Engineer: The target is the mercuric transport protein periplasmic component from Eubacteriales: MKKIYALGDVTCSHCAQVMETKMSAIPGVTSAMISFKLKKVTVNMDDDKEAEVESQVLNLIENPVYCKTCPNR

The starting antibody Fv, numbered sequentially along each chain: VH: EVQLVESGGGLVQPGGSLRLSCAASGFTFSDYEMNWVRQAPGKGLEWVSYIVKDGSAIYYADSVKGRFTISRDNAKNSLYLQMNSLRAEDTAVYYCARDGPEEVQGYNIQFMEYWGQGTLVTVSS VL: DIVMTQSPLSLPVTPGEPASISCRSSQSVEFEEGLNLLDWYLQKPGQSPQLLIYLASKRASGVPDRFSGSGSGTDFTLKISRVEAEDVGVYYCMQSFSEPTFGQGTRLEIK

A model of the two together, with the target as the first chain:
């Protein structure tokens, strides 16, 4: 299945790439891609993993501790 | 009439720096997101960088990350590209381009509707 | 990065005849059903690029209706129903589903 999530303040290419990498590593995710001009992320996932995947995706969006600085802001 | 005018191009040695400017007129500059796009002589188009309306989010192509810095001054209706550590492969015409939003299916879709005339940057030893 | 591949790279056309340019993306650029983040640009000789088509099929302001875009997902086509001399130039597709990337360009020439 495909779900689209609104992004918070993803401020640069580095943090967007880190977020995509982390989302793609979630068990059940087949792809994650940020559309930074629309401020959205598109996540494709196994149909039977929706709840587990969504909880982790939303946590990454809401808690950006994994990327606190943008190298060339 | 919407106008975008780039300036600041010229000849520079490898490892040098150059600052490009894009002067905007004919619209409310602070309402629009902006891009830099480049074209090497005889080659195709390459997106370089993007900045949101208030400058709070900034994106770069991998080929320029760490060397180029996009910025804007909304009070001066101006977009900038600071280019450092220039390489021969950065030789190109640099265009600024205004994203225009259109609401479609509840989304604000961005597309590069207006472009400047371009400014040539030549990086040569 | 999403790679955009255009075909053909060179397109000689007799004036008054139709032309067709293909653009294929390495991944889907469909954001939602019917919402393909795929644009077409024309660069006429000595000019800046100009937007022709956005969202795969919508004509930009001032673009003649002989230009039309179609396709979805990974396969897109720009058609010119009747080529005119002012249509000479290089046509680029571009996706903005992710980091914007352009096709390599299709040079349309009058033969």
């Amino acid at each position: 299945m495909k779900k689209i999530y609104a992004l918070g303040d993803v401020t640069c290419s580095h943090c967007a790439q880190v977020m995509e990498t982390k989302m793609s590593a979630i068990p059940g995710v087949t792809s994650a891609m940020i559309s930074f001009k629309l401020k959205k992320v598109t996540v494709n996932m196994d149909d039977d993993k929706e709840a587990e995947v969504e909880s982790q995706v939303l946590n990454l969006i809401e808690n950006p501790v994994y990327c606190k600085t943008c190298p060339n802001r | 009439e919407v106008q975008l005018v780039e300036s600041g191009g010229g000849l520079v040695q490898p490892g040098g720096s150059l600052r490009l400017s894009c002067a905007a007129s004919g619209f409310t500059f602070s309402d629009y997101e902006m891009n830099w796009v480049r074209q090497a002589p005889g080659k195709g188009l390459e997106w370089v960088s993007y900045i949101v309306k208030d400058g709070s989010a900034i994106y770069y192509a991998d080929s320029v990350k760490g060397r180029f810095t996009i910025s804007r001054d909304n009070a001066k209706n101006s977009l900038y590209l600071q280019m450092n550590s220039l390489r021969a492969e950065d030789t190109a015409v640099y265009y600024c381009a205004r994203d225009g939003p259109e609401e479609v299916q509840g989304y604000n879709i961005q597309f590069m509707e207006y472009w400047g005339q371009g400014t040539l940057v030549t990086v040569s030893s | 990065d999403i790679v955009m591949t255009q075909s053909p790279l060179s397109l000689p056309v007799t004036p008054g005849e139709p032309a067709s340019i293909s653009c294929r993306s390495s991944q889907s650029v469909e954001f939602e059903e019917g919402l393909n983040l795929l644009d077409w640009y024309l660069q006429k000789p000595g000019q800046s690029p100009q937007l022709l088509i956005y969202l795969a099929s919508k004509r930009a302001s001032g673009v003649p209706d002989r230009f039309s875009g179609s396709g979805s997902g990974t396969d897109f086509t720009l058609k010119i129903s009747r080529v005119e001399a002012e249509d000479v130039g290089v046509y680029y597709c571009m996706q903005s589903f992710s980091e914007p990337t352009f096709g390599q360009g299709t040079r349309l020439e009058i033969k």

Analyst: All structures and binding effects described here are computed predictions, not laboratory measurements.

Engineer: What does VL Phe31Tyr in CDR-L1 do?

Analyst: Predicted binding is sharply reduced. VL Phe31 rests against target Ile4, Leu38 and Lys40, and its backbone hydrogen-bonds to target Lys2. The variant cannot be placed reliably, but the added hydroxyl may suit this largely nonpolar contact poorly.

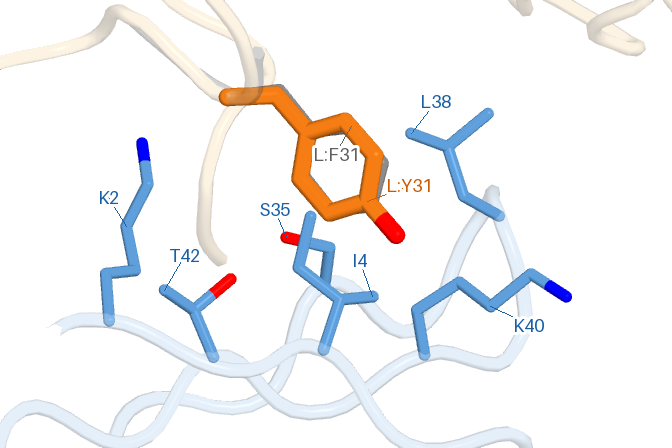
VL Phe31Tyr is overlaid on the earlier pose, with the old side chain gray, the new one orange, and target residues including Ile4, Leu38 and Lys40 blue. Here and below, any dashes link polar atoms that lie close in one sampled model; the discussion ignores those that don't recur across predictions.

Engineer: And VH Tyr50Val + VL Glu32Asn, in CDR-H2 and CDR-L1?

Analyst: The pair ranks far worse, so the start remains our reference. There, VH Tyr50 lies against target Phe36 and Lys37, and VL Glu32 against target Ile4. The variant has no dependable pose, and this step cannot separate the two substitutions.

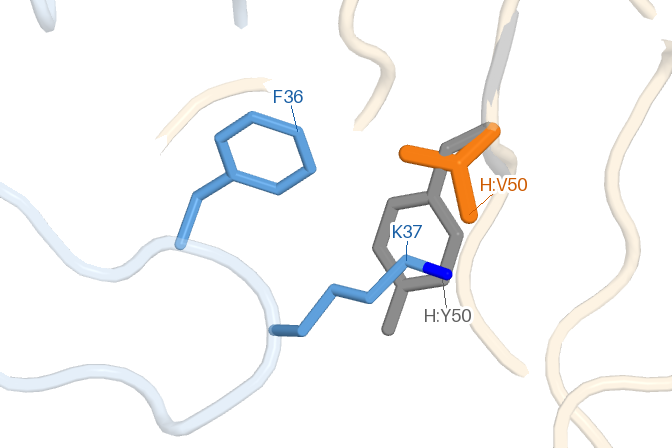
VH Tyr50Val is overlaid on the earlier pose beside target Phe36 and Lys37.

Engineer: What about VH Pro101Glu + VL Ser98Gly, in CDR-H3 and CDR-L3?

Analyst: Predicted binding is improved, making this the reference. Neither residue at VH 101 contacts the target consistently. VL Ser98 leans on target Met33, whereas glycine only grazes Met33 and Ile34. The VH Ser56 backbone also gains a hydrogen bond to target Arg73. Glycine may let the loop settle, though neither substitution can take sole credit.

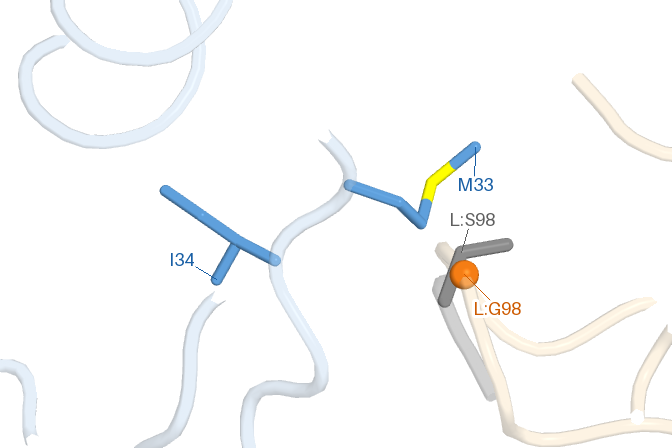
VL Ser98Gly is shown with target Met33 and Ile34.

Engineer: How does VL Ser96Thr in CDR-L3 fare?

Analyst: Predicted binding is unchanged, and serine stays. Both residues merely brush target Ser35, so the extra methyl group seems to have little to engage.

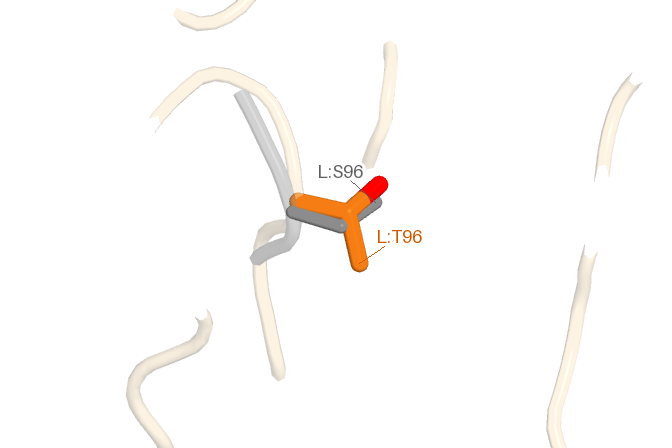
VL Ser96Thr is shown with no target residue close enough to draw.

Engineer: What happens with VH Val52Trp in CDR-H2?

Analyst: Predicted affinity rises, and the substitution is kept. Valine hardly reaches target Lys39, while tryptophan lies against it. A broad ring suits lysine's long, charged side chain, which may outweigh a lost hydrogen bond from VH Tyr60 to the target Asn72 backbone.

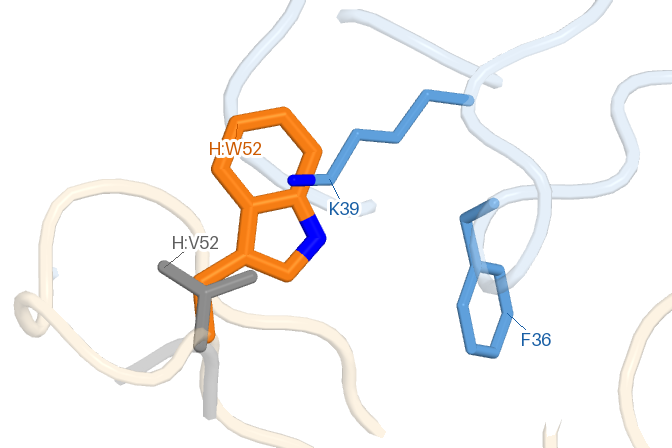
VH Val52Trp appears beside target Phe36 and Lys39.

Engineer: And VL Glu32Asn by itself?

Analyst: It is expected to be a much weaker binder and is dropped. Glutamate skims target Lys2 and Ile4, asparagine only Ile4. Two hydrogen bonds from the binder's backbone disappear: VL Phe31 to target Lys2, and VH Ser56 to target Arg73. The negative charge may help hold CDR-L1 near Lys2. This substitution could also account for the earlier loss alongside VH Tyr50Val.

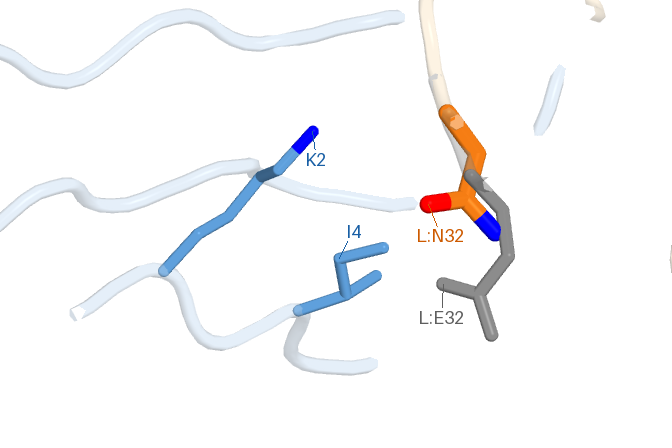
VL Glu32Asn is shown with target Lys2 and Ile4.

Engineer: What does VH Tyr59Phe do in CDR-H2?

Analyst: It is predicted to be harmless, but is not adopted. Tyrosine hydrogen-bonds to the target Val10 backbone and contacts target Cys12, Ser13 and Phe36. Phenylalanine loses that bond and sits against target Thr11, Cys12 and Phe36, suggesting the hydroxyl is dispensable.

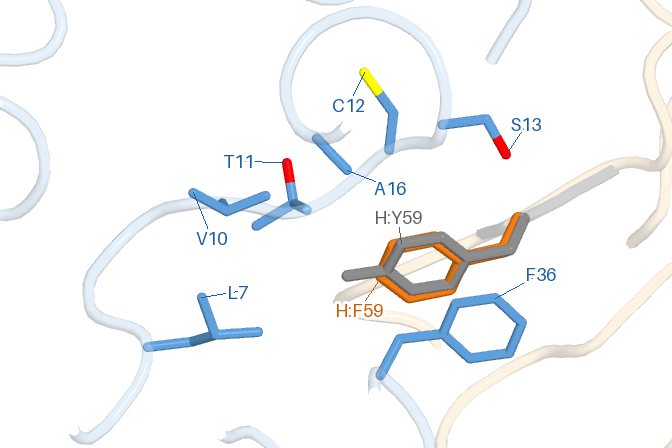
VH Tyr59Phe appears among target residues including Val10, Thr11, Cys12, Ser13 and Phe36.

Engineer: How about VL Glu99Trp in CDR-L3?

Analyst: It ranks better and becomes the reference. Glutamate only grazes target Phe36. Tryptophan hydrogen-bonds to target Ser13 and nestles against Ala16, Gln17, Ile34 and Phe36, although the VH Ser56 bond to target Arg73 goes. The indole apparently fills a space between the target's helix and strand while supplying a hydrogen-bond donor.

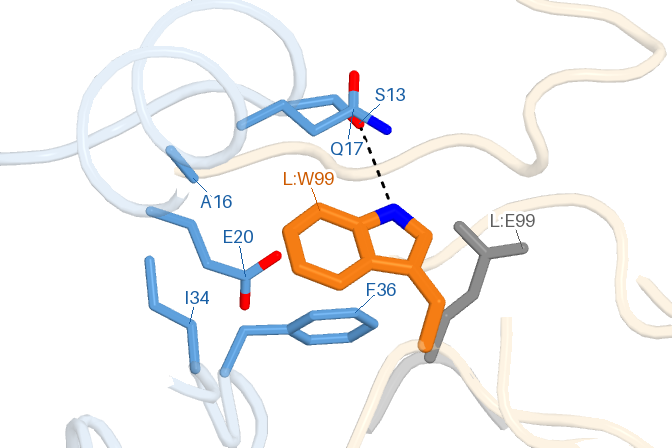
VL Glu99Trp is shown with target Ser13, Ala16, Gln17, Glu20, Ile34 and Phe36.

Engineer: What comes of VH Tyr50Glu + VL Phe97Arg, in CDR-H2 and CDR-L3?

Analyst: Predicted affinity falls steeply, so neither is kept. In the reference, VH Tyr50 meets target Phe36 and Lys37, while VL Phe97 covers target Met33 and Thr42 and bonds through its backbone to Ser35. No trustworthy pose emerges for the variant. Trading rings for charges probably disrupts packing, but either substitution could be responsible.

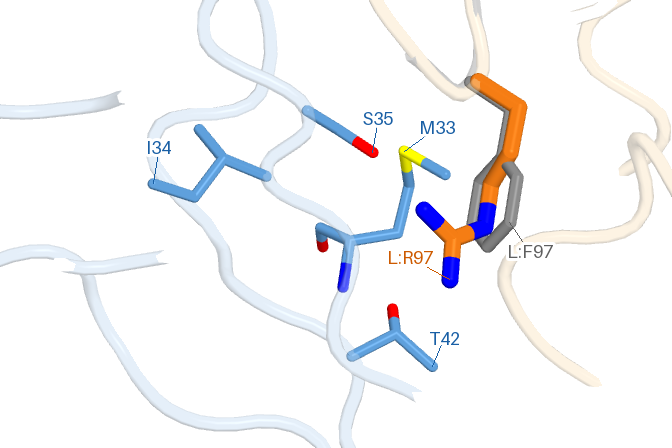
VL Phe97Arg is overlaid on the earlier pose near target Met33, Ile34, Ser35 and Thr42.

Engineer: And VH Asn35Asp in CDR-H1?

Analyst: It ranks about the same, and the reference stands. A hydrogen bond to target Lys37 becomes a salt bridge. That lysine already pairs with VH Asp99, so a second acid may only just repay the cost of shedding its water.

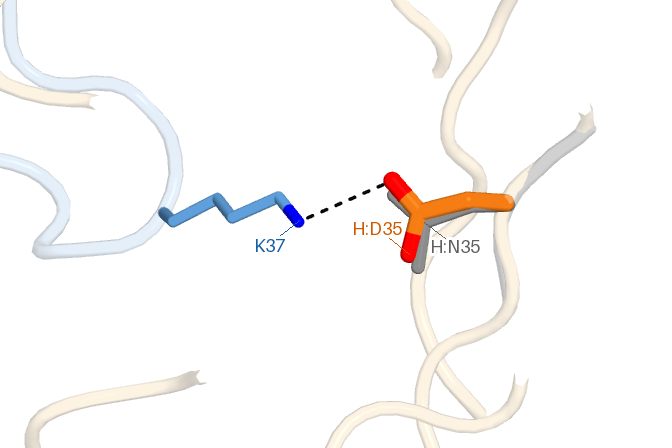
VH Asn35Asp appears beside target Lys37.

Engineer: What about VL Gly98Thr?

Analyst: Predicted binding is reduced, so glycine stays. Its faint contacts with target Met33 and Ile34 give way to a hydrogen bond with the Ile34 backbone, and VL Glu32 settles against target Ile4. These gains do not explain the loss; perhaps a branched residue strains the loop.

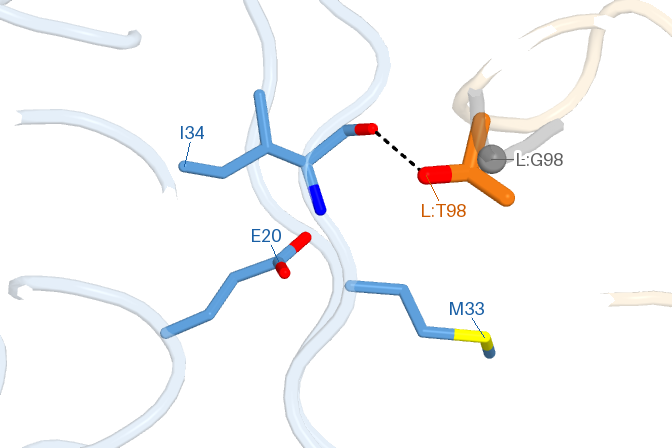
VL Gly98Thr is shown with target Glu20, Met33 and Ile34.

Engineer: How does VL Phe97Tyr compare?

Analyst: Predicted affinity holds level, and phenylalanine is retained. Tyrosine keeps the contact with target Met33 and the backbone bond to target Ser35. It loses the packing against target Thr42, apparently at little cost.

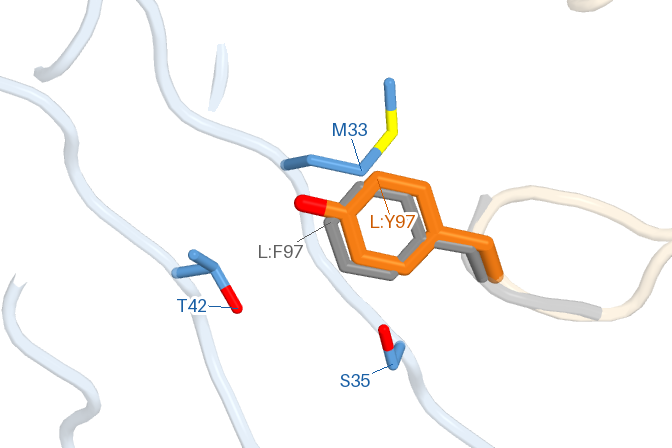
VL Phe97Tyr appears with target Met33, Ser35 and Thr42.

Engineer: And VH Gln110Glu in CDR-H3?

Analyst: Predicted binding is unchanged, as is the reference. Both side chains lie against target Lys37, and the new charge forms no salt bridge. A hydrogen bond from the VH Phe68 backbone to target Asn72 is lost without evident penalty.

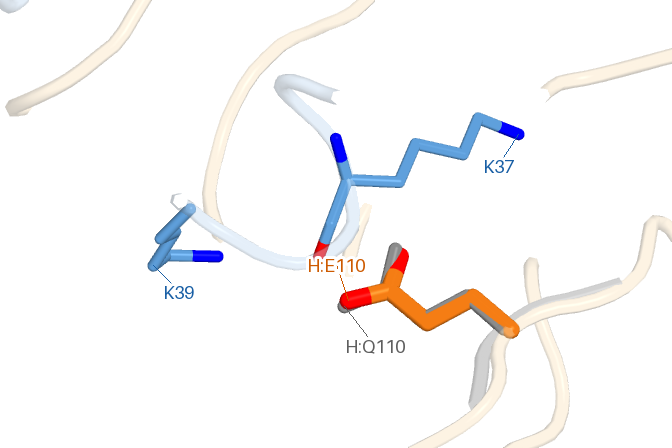
VH Gln110Glu is shown beside target Lys37 and Lys39.

Engineer: What does VH Ala57Leu do in CDR-H2?

Analyst: It is predicted to be harmless, though not carried forward. Alanine contacts target Thr11, whereas leucine reaches target Lys39, and VH Tyr59 picks up target Ala16. This looks like an even exchange of contacts.

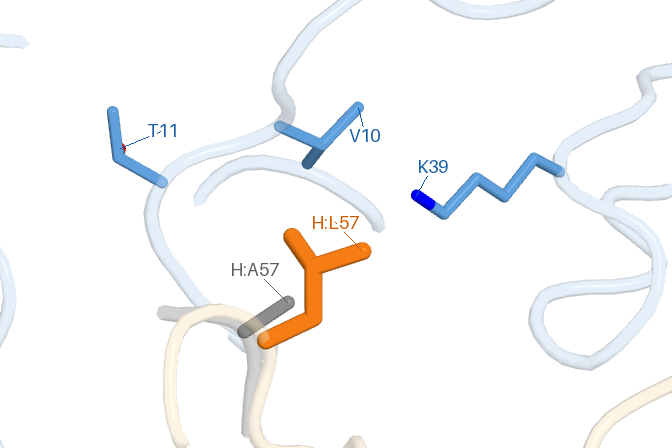
VH Ala57Leu appears with target Val10, Thr11 and Lys39.

Engineer: How about VH Ile58Tyr + VL Trp99Asp, in CDR-H2 and CDR-L3?

Analyst: This step ranks worse and is set aside. VH Tyr58 keeps isoleucine's backbone pairing with target Thr11 and Ser13 and adds contacts with target Cys12, Cys70 and Arg73. VH Lys65 also meets target Ser13. However, VL Asp99 retains only target Phe36 from tryptophan's many partners. That loss plausibly outweighs the gains, though neither substitution is seen alone.

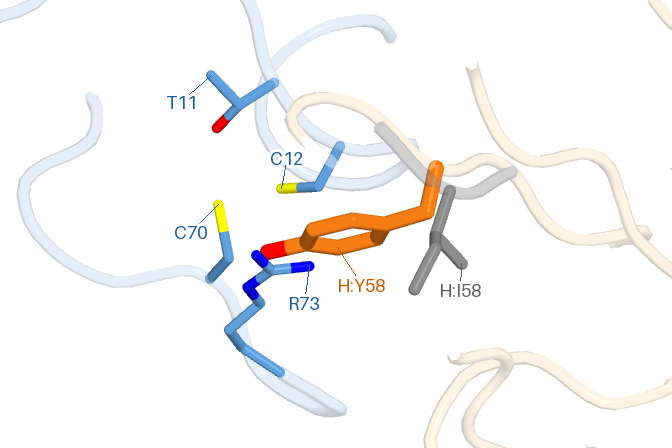
VH Ile58Tyr is shown with target Thr11, Cys12, Cys70 and Arg73.

Engineer: What happens with VL Gly98Ile?

Analyst: It is predicted to be very harmful and is discarded. Glycine lightly touches target Met33 and Ile34, while the isoleucine variant has no reliable placement. Together with threonine, this suggests the position has little tolerance for bulk or branching.

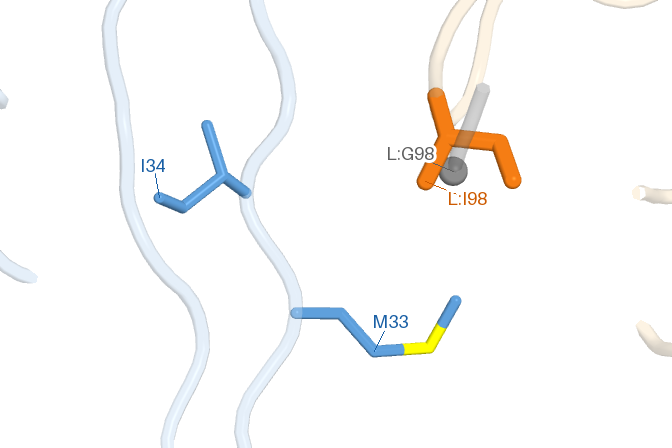
VL Gly98Ile is overlaid on the earlier pose beside target Met33 and Ile34.

Engineer: And VH Trp52Val + VL Trp99Thr?

Analyst: The result is expected to be a weaker binder, so both tryptophans stay. VH Val52 loses hold of target Lys39, and VL Thr99 only brushes target Phe36, giving up the helix contacts and Ile34. The VH Phe68 bond to target Asn72 also goes. This fits each tryptophan's earlier benefit, without showing how the loss divides.

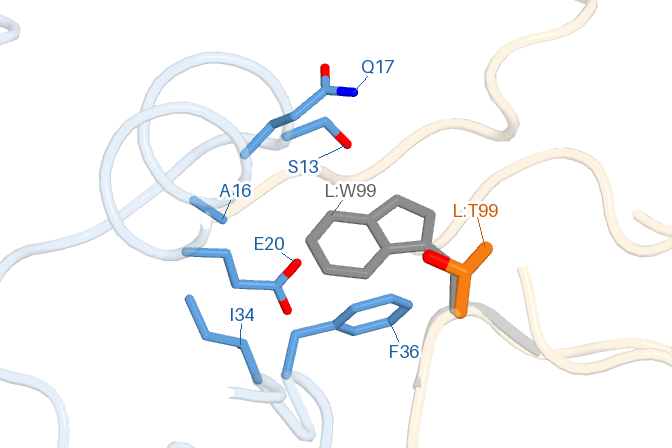
VL Trp99Thr appears with target Ser13, Ala16, Gln17, Glu20, Ile34 and Phe36.

Engineer: Which design is best overall?

Analyst: The one carrying VH Val52Trp + VH Pro101Glu + VL Ser98Gly + VL Glu99Trp. It ranks far better than the start and has a confidently predicted interface: VH: EVQLVESGGGLVQPGGSLRLSCAASGFTFSDYEMNWVRQAPGKGLEWVSYIWKDGSAIYYADSVKGRFTISRDNAKNSLYLQMNSLRAEDTAVYYCARDGEEEVQGYNIQFMEYWGQGTLVTVSS VL: DIVMTQSPLSLPVTPGEPASISCRSSQSVEFEEGLNLLDWYLQKPGQSPQLLIYLASKRASGVPDRFSGSGSGTDFTLKISRVEAEDVGVYYCMQSFGWPTFGQGTRLEIK

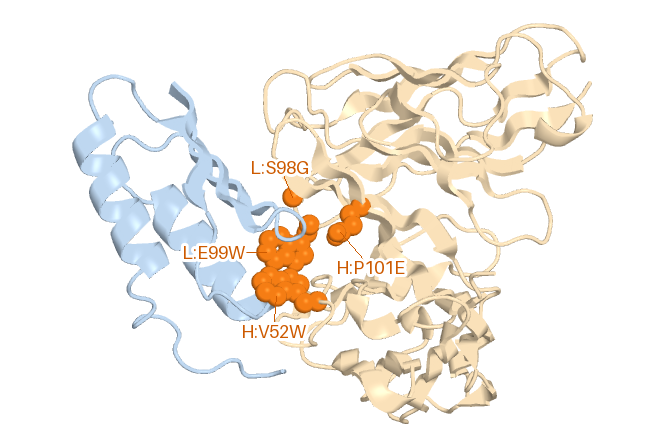
The final complex shows the target in pale blue, the binder in pale orange, and side chains differing from the start as orange spheres.

Engineer: What does this target want from a binder?

Analyst: The predictions favor aromatic residues around the target stretch from Met33 to Lys40. Target Phe36 is surrounded by VH Trp47, Tyr50 and Tyr59 and by VL Trp99 and Pro100. The clearest gains come from tryptophan at VL 99, which also reaches the target helix, and at VH 52, against target Lys39. Polar contacts complete the interface: VH Asn35 and Asp99 hold target Lys37, and the VH Ile58 backbone pairs with target Thr11 and Ser13.

They also favor phenylalanine at VL 31, glutamate at VL 32 and glycine at VL 98, while either phenylalanine or tyrosine serves at VH 59 and VL 97. Extra acids near target Lys37 bring no predicted gain. The predictions disfavor tyrosine at VL 31, asparagine at VL 32, branched residues at VL 98, and replacing the rings at VH 50 and VL 97 together with charges.